# Tuning a nanobody against a UPF0102 protein

This site asks a binder to cover exposed hydrocarbon while satisfying the polar groups beside it. The target, UPF0102 protein SAMN05216586_10440 from Pseudomonadaceae, presents a helix that mixes leucines with glutamine and histidine, flanked by a nonpolar patch and a polar loop.

Target sequence: MPHPTSRQQLGNLAERMAEQIMCNAGLSCLARNYRCRQGELDLVMRDGDTVVFVEVRYRQQSHWGSAAESVNRAKQHRLIHTAQHYLLNTPRLANQPCRFDVIAAEGDPSNPKSYHWIREAFTC

Starting nanobody (VHH): QLQLVESGGGLVQAGGSLRLSCTASGSADIMGWFRQGPGKEREFVAYIDRDGRDIYYADSVKGRFTISRDNAKNTLYLQMNSLKSEDTAVYYCAAMGEDNPLKLVWGKGTRVTVSS

Backbone model:
Amino acid sequence: MPHPTSRQQLGNLAERMAEQIMCNAGLSCLARNYRCRQGELDLVMRDGDTVVFVEVRYRQQSHWGSAAESVNRAKQHRLIHTAQHYLLNTPRLANQPCRFDVIAAEGDPSNPKSYHWIREAFTC
Amino acid sequence: QLQLVESGGGLVQAGGSLRLSCTASGSADIMGWFRQGPGKEREFVAYIDRDGRDIYYADSVKGRFTISRDNAKNTLYLQMNSLKSEDTAVYYCAAMGEDNPLKLVWGKGTRVTVSS
């Protein structure tokens, strides 16, 4: 079972590394892999008063562009919908500032230098 | 800005039923009900998405309360059955509008008192 497990393992590693990178920058983790029926959030982080919804993307190599490419509009809608569900379940946070960030990784997922943090990667 | 007006609160005996309404001034995506009992923090009751497909209830009301909406009237409902004294609270409508989809807007609330 090497190939499906390897991709999932690399994705899981990228999410753990992204969380660590953001924590080292002073953010704290509020949720991991938050799901509703229509979508999911890889990470939800707190940056001071701001709630940060994080999409983690990993590509083993850059062959069409980078992992930092824009999140397409269909994915944006799913992320926004899931963020709405999160905020309704956590109403103390609902009127705090919010943003969507992307943590993009290419190449070696165990190397922190492979990661690029794109703050406010899209707006609603 | 989206505005929400609740109605339907009142005094009801335990075991009774009550239906709350919340009329929105415009189109809303996700809508929900919260409540705040005496001396307590505001707590989640239920929410429903625009299409009525994604519905969640707090464990304390599951099986007794039913959330629904009528998008043609921009109105959210909460049918409350088998009411208990612990359901006594001010009930608040909450929603996120299409223009600012991550900003939660609150109504002024409607009081429900359940007497024994």

Numbering is sequential along each chain and follows no antibody scheme. All structures and outcomes here come from computational prediction and assessment of the interface, not from measurement.

At the start, binder I30, F34, Y47 and M96 lie along the target's helical surface between Q84 and P91. Binder P101, L102 and L104 cover nonpolar target residues including I80, L87, L88 and F100, while binder D49, R53 and D54 meet the target loop at R37 and Q38. Each mutant is made from the best design so far, called the parent.

1. With D29Y and Y47W, predicted binding suffers. In the parent, binder Y47 rests on target H85 and L88 and hydrogen-bonds to H85 and N89, while binder D29 only grazes target Q84. The mutant cannot be placed reliably. The added bulk may fit poorly, but neither edit can be singled out, and both are dropped.

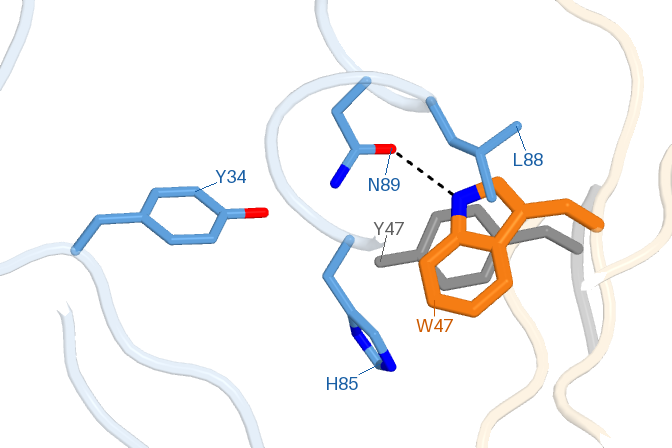
Y47W, with the old side chain in gray, the new one in orange, and target Y34, H85, L88 and N89 in blue. Here and below, any dashes link polar atoms that lie close in one sampled model; the text counts only contacts that most of the models share.

2. R53Q with K103L is computed to be neutral for binding. Binder position 53 keeps its hydrogen bond to target R37, plausibly because that bond uses the backbone. Binder L103 settles against target N95, which the lysine hardly reached, and binder L102 adds contact with target Q84. The extra packing brings no clear gain, so the parent stays.

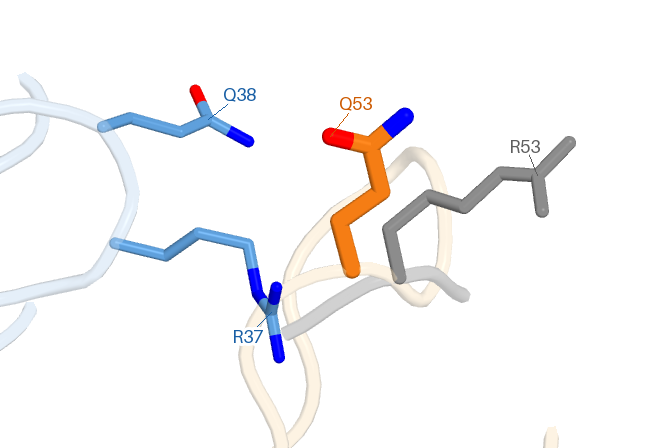
R53Q beside target R37 and Q38.

3. D54T presumably leaves the binder on par with the parent in modelled binding. The aspartate's salt bridge to target R37 and its contacts with target H85 disappear. Threonine hydrogen-bonds to target Q38 instead, while binder D49 loses its bond there. A negative charge at this position therefore seems dispensable. The parent is retained.

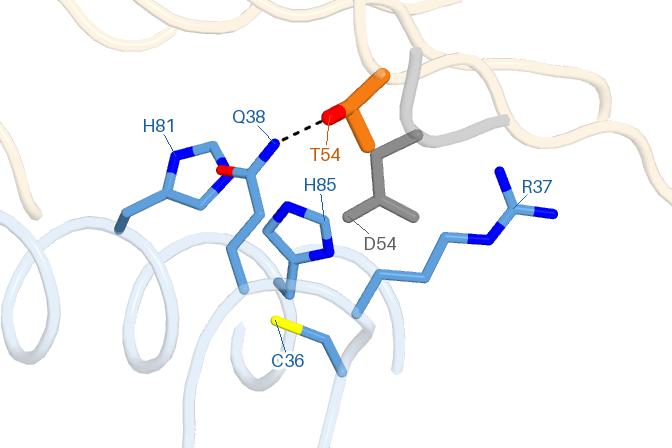
D54T near target R37, Q38, H81 and H85.

4. D49Q with K103N is likely neutral for predicted binding, relative to the parent. Binder Q49 gives up the hydrogen bond to target Q38 and merely brushes target H81 and Q84, but binder D54 picks up a bond to Q38, perhaps compensating. Binder position 103 still just skims target N95. Neither edit is kept.

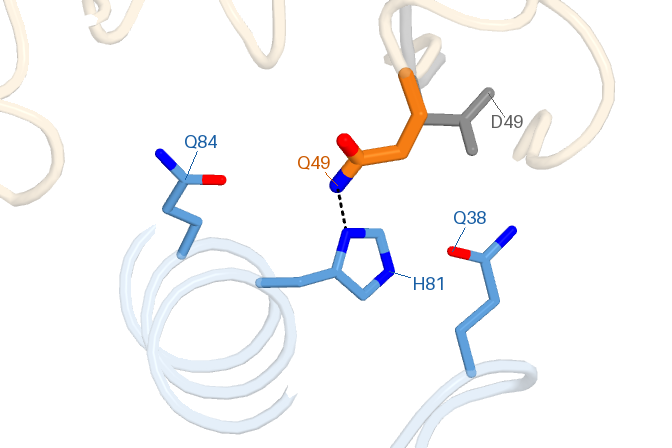
D49Q with target Q38, H81 and Q84.

5. With P101N, predicted binding suffers badly. Binder P101 nestles against target I80 and C124 and makes a backbone hydrogen bond to target Q84. The mutant yields no trustworthy arrangement and is discarded. A polar amide probably suits these nonpolar neighbors poorly, since burying it means giving up its bonds to water.

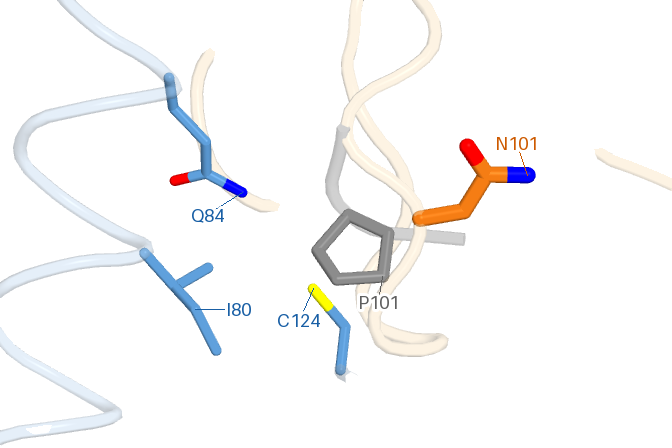
P101N laid onto the parent's pose, with target I80, Q84 and C124.

6. Y47P with D54Y is predicted to be neutral for binding. Binder P47 loses the tyrosine's hydrogen bonds and scarcely reaches target L88. Binder Y54 trades the aspartate's polar bonds for packing against target C36 and H85. A gain at one position may offset a loss at the other, though the pair cannot establish that. The parent stands.

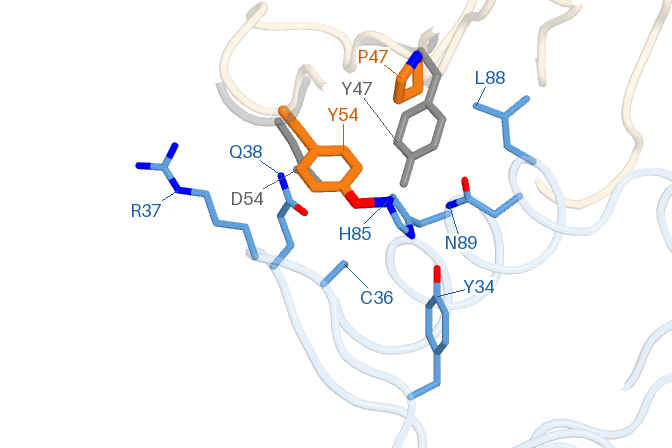
D54Y and Y47P with target C36, R37, H85, L88 and N89.

7. I55P with L102Y presumably makes the binder far inferior to the parent in computed binding. Binder I55 only grazes target R37, whereas binder L102 sits among target A83, L87, F100 and C124. No dependable complex emerges for the mutant. Tyrosine might crowd that patch, or proline might distort the backbone, and both edits are rejected.

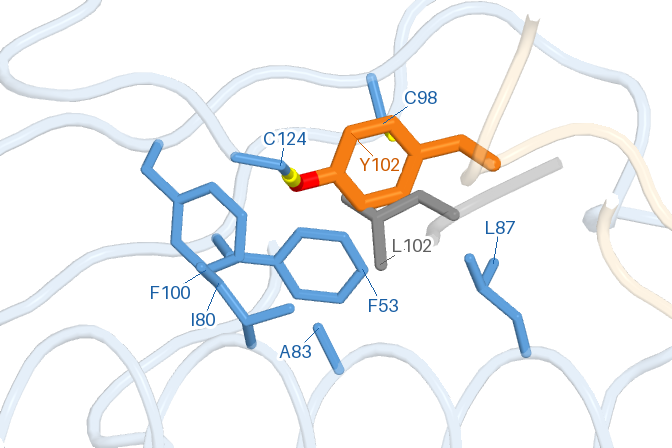
L102Y among target A83, L87, C98, F100 and C124.

8. D54Y with E98L is likely beneficial for modelled binding. Binder Y54 lies against target R37 and Q38, replacing the salt bridge. Nearby, binder Y56 gains packing with both residues and a hydrogen bond to Q38, while binder D49 loses its own. Aromatic rings can cover the hydrocarbon stems of these polar side chains, which may explain the gain. Binder position 98 has no consistent target contact before or after, but could help indirectly. This mutant becomes the parent.

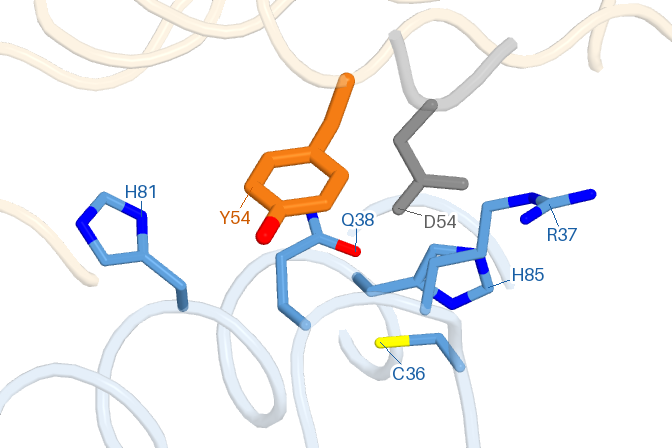
D54Y with target C36, R37, Q38 and H85.

9. With D29N and Y47R, computed binding suffers severely. In the current parent, binder D29 hydrogen-bonds to target Q84, and binder Y47 bonds to target H85 while covering H85 and L88. The mutant's placement is uncertain. A flexible, charged arginine may be a poor neighbor for leucine, but the change at position 29 could also matter. Both are dropped.

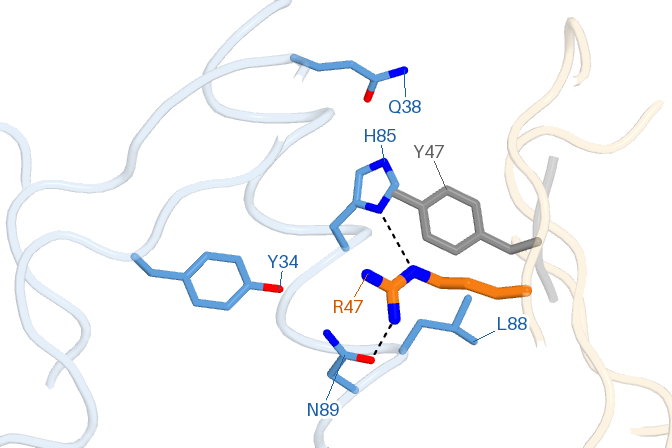
Y47R near target Q38, H85, L88 and N89.

10. I30L with Y54L is predicted to be strongly unfavorable for binding. In the parent, binder I30 presses against target Q84 and L88, and binder Y54 against target R37 and Q38. Both replacements are hydrophobic but differently shaped, which may spoil the fit. Without a reliable model of the mutant the cause stays open, and the parent remains.

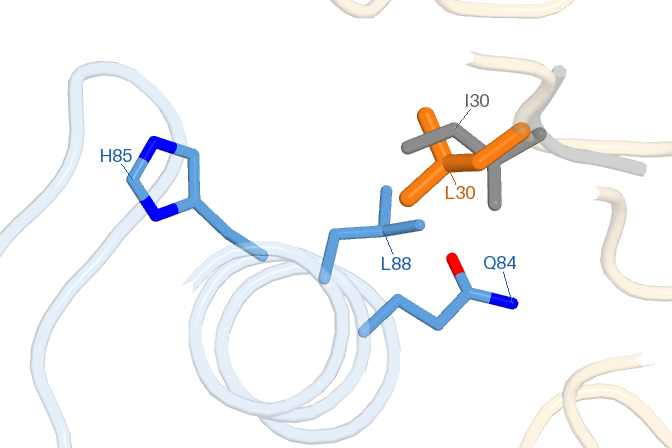
I30L beside target Q84, H85 and L88.

11. Y54L with Y56F presumably leaves the binder inferior to the parent in predicted affinity. Binder L54 still touches target R37 and Q38. Binder F56, lacking the hydroxyl, loses hydrogen bonds to the R37 backbone and Q38, along with its packing there, and keeps only target H85. This points toward the Y56 hydroxyl, although that edit is not isolated. Neither is kept.

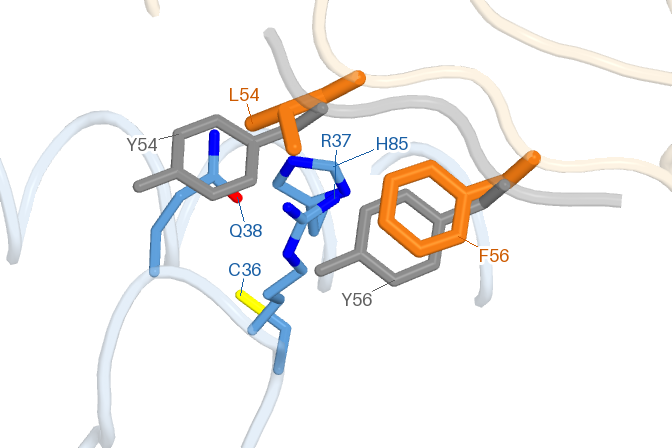
Y56F and Y54L with target C36, R37, Q38 and H85.

12. R50E is likely detrimental to computed binding, relative to the parent. Neither side chain at binder position 50 touches the target consistently, so the contacts do not explain the cost of this charge reversal. The arginine stays.

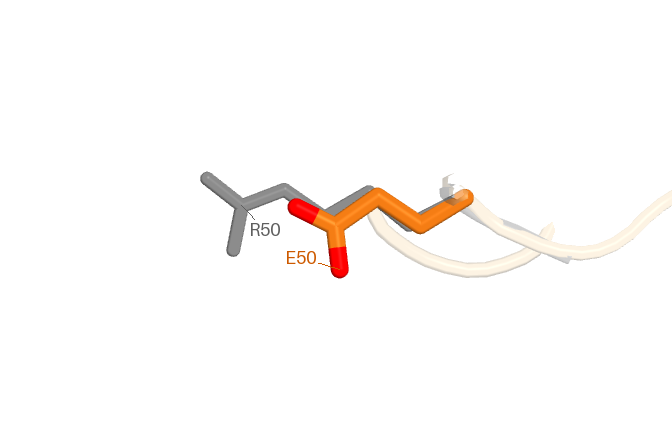
R50E, with no target residue near enough to draw.

13. With Y54N and G97P, predicted binding improves. Binder N54 keeps contact with target Q38 but loses R37, and binder position 97 has no lasting target contact in either form. The contacts offer no explanation, though replacing flexible glycine with proline might steady the loop carrying binder P101 and L102. Both edits pass into the new parent.

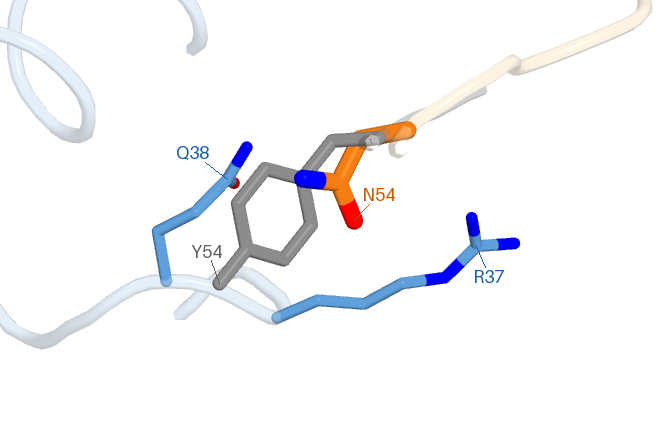
Y54N beside target R37 and Q38.

14. D49S with N54Y is computed to be favorable for binding. The restored binder Y54 again spans target R37 and Q38. Binder S49 gives up the aspartate's faint contact with Q38, and binder Y56 loses packing with target H85. Broader coverage by the ring, or removal of a charge, may be responsible. Both edits are carried forward.

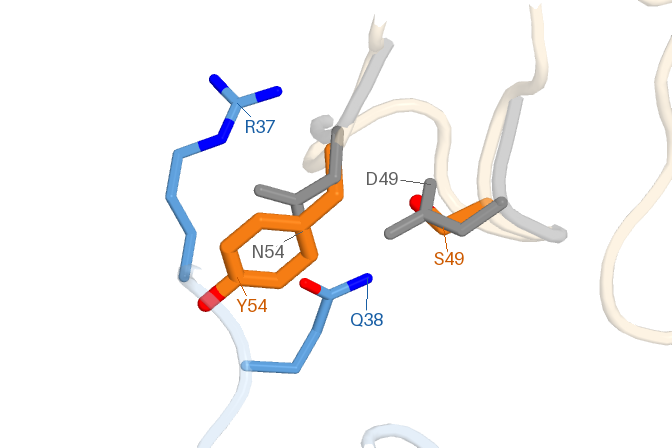
N54Y and D49S with target R37 and Q38.

15. L102Y presumably makes the binder inferior to the parent in modelled binding. The tyrosine retains target L87, C98, F100 and C124, but exchanges target F53 and A83 for I80 and Q84. Binder P101 loses its packing with target I80 and C124, suggesting that the larger ring displaces its neighbor. New contacts elsewhere with target H77 and H81 apparently do not compensate, and leucine stays.

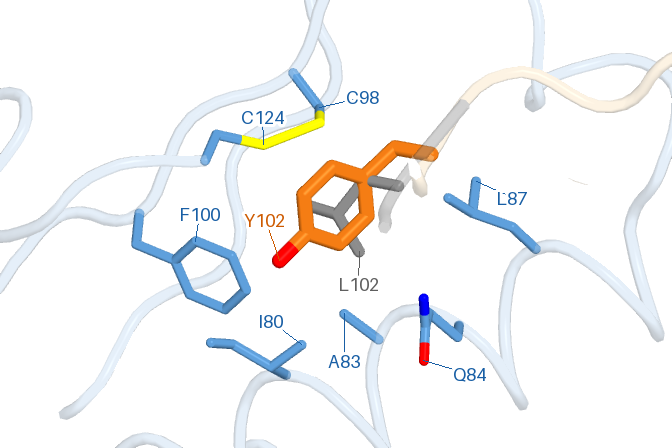
L102Y among target I80, Q84, L87, F100 and C124.

16. Y54I with L104F is likely detrimental to predicted binding. Binder I54 keeps target Q38 and swaps R37 for H81. Binder F104 adds target L87 and a backbone hydrogen bond to target N95, while binder M96 loses L87. Binder Y56 gains contacts with target R37 and H85. These rearrangements do not clearly explain the decline, and the parent is retained.

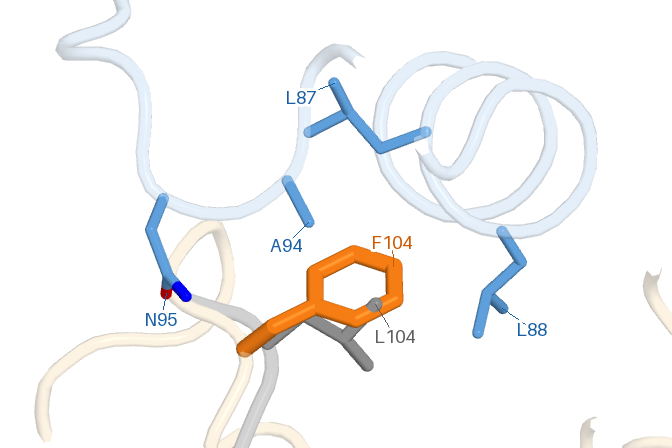
L104F with target L87, L88, A94 and N95.

17. With P101I, modelled binding improves. Binder I101 preserves the packing with target I80 and C124 and the backbone hydrogen bond to target Q84. Binder Y56 gains hydrogen bonds to the target's R37 backbone and Q38, binder Y54 shifts from target R37 to H81, and binder M96 loses target L87. Set beside P101N, this suggests that nonpolar character matters more here than proline's ring. The edit is kept.

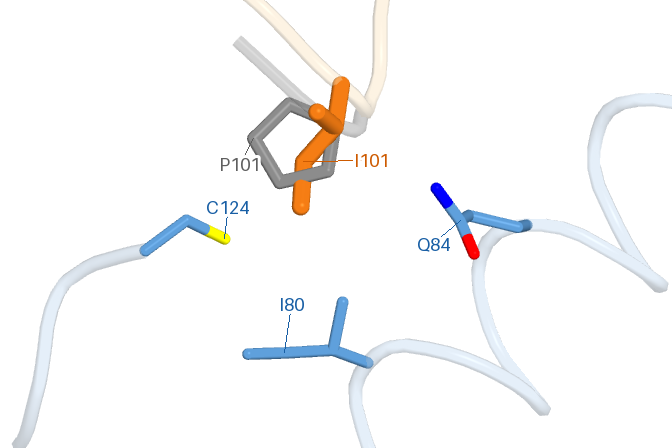
P101I beside target I80, Q84 and C124.

The best design overall carries D49S, D54Y, G97P, E98L and P101I. It is predicted to bind far better than the starting nanobody, with a confidently modelled interface.

Final sequence: QLQLVESGGGLVQAGGSLRLSCTASGSADIMGWFRQGPGKEREFVAYISRDGRYIYYADSVKGRFTISRDNAKNTLYLQMNSLKSEDTAVYYCAAMPLDNILKLVWGKGTRVTVSS

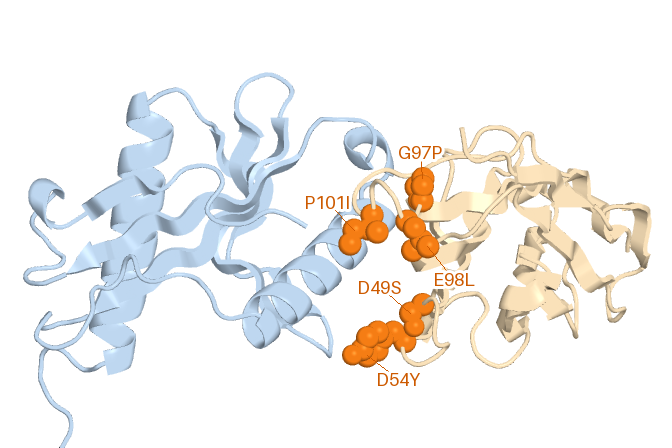
The whole final complex, with the target in pale blue, the binder in pale orange and side chains that differ from the start as orange spheres.

For this target, the predictions favor aliphatic side chains over the nonpolar patch: isoleucine at binder 101 against target I80 and C124, and leucine at binder 102 against target L87, C98 and F100. Binder I30, F34, Y47, M96 and L104 surround target L88 with hydrophobic surface, and binder W106 covers target P91. Binder D29 and Y47 supply hydrogen bonds to target Q84 and H85, respectively.

At the target's R37 and Q38 loop, the predictions favor tyrosine at binder 56, offering both a ring and a hydroxyl. Binder 54 appears more permissive, with tyrosine serving well and no salt bridge required. Binder S49, P97 and L98 accompany predicted gains, but their individual contributions are unknown.

The predictions argue against asparagine at binder 101, tyrosine at 102 and glutamate at 50. Paired edits also suggest caution in changing binder D29, I30, Y47, Y56 or L104, even when the replacement looks conservative or adds contacts.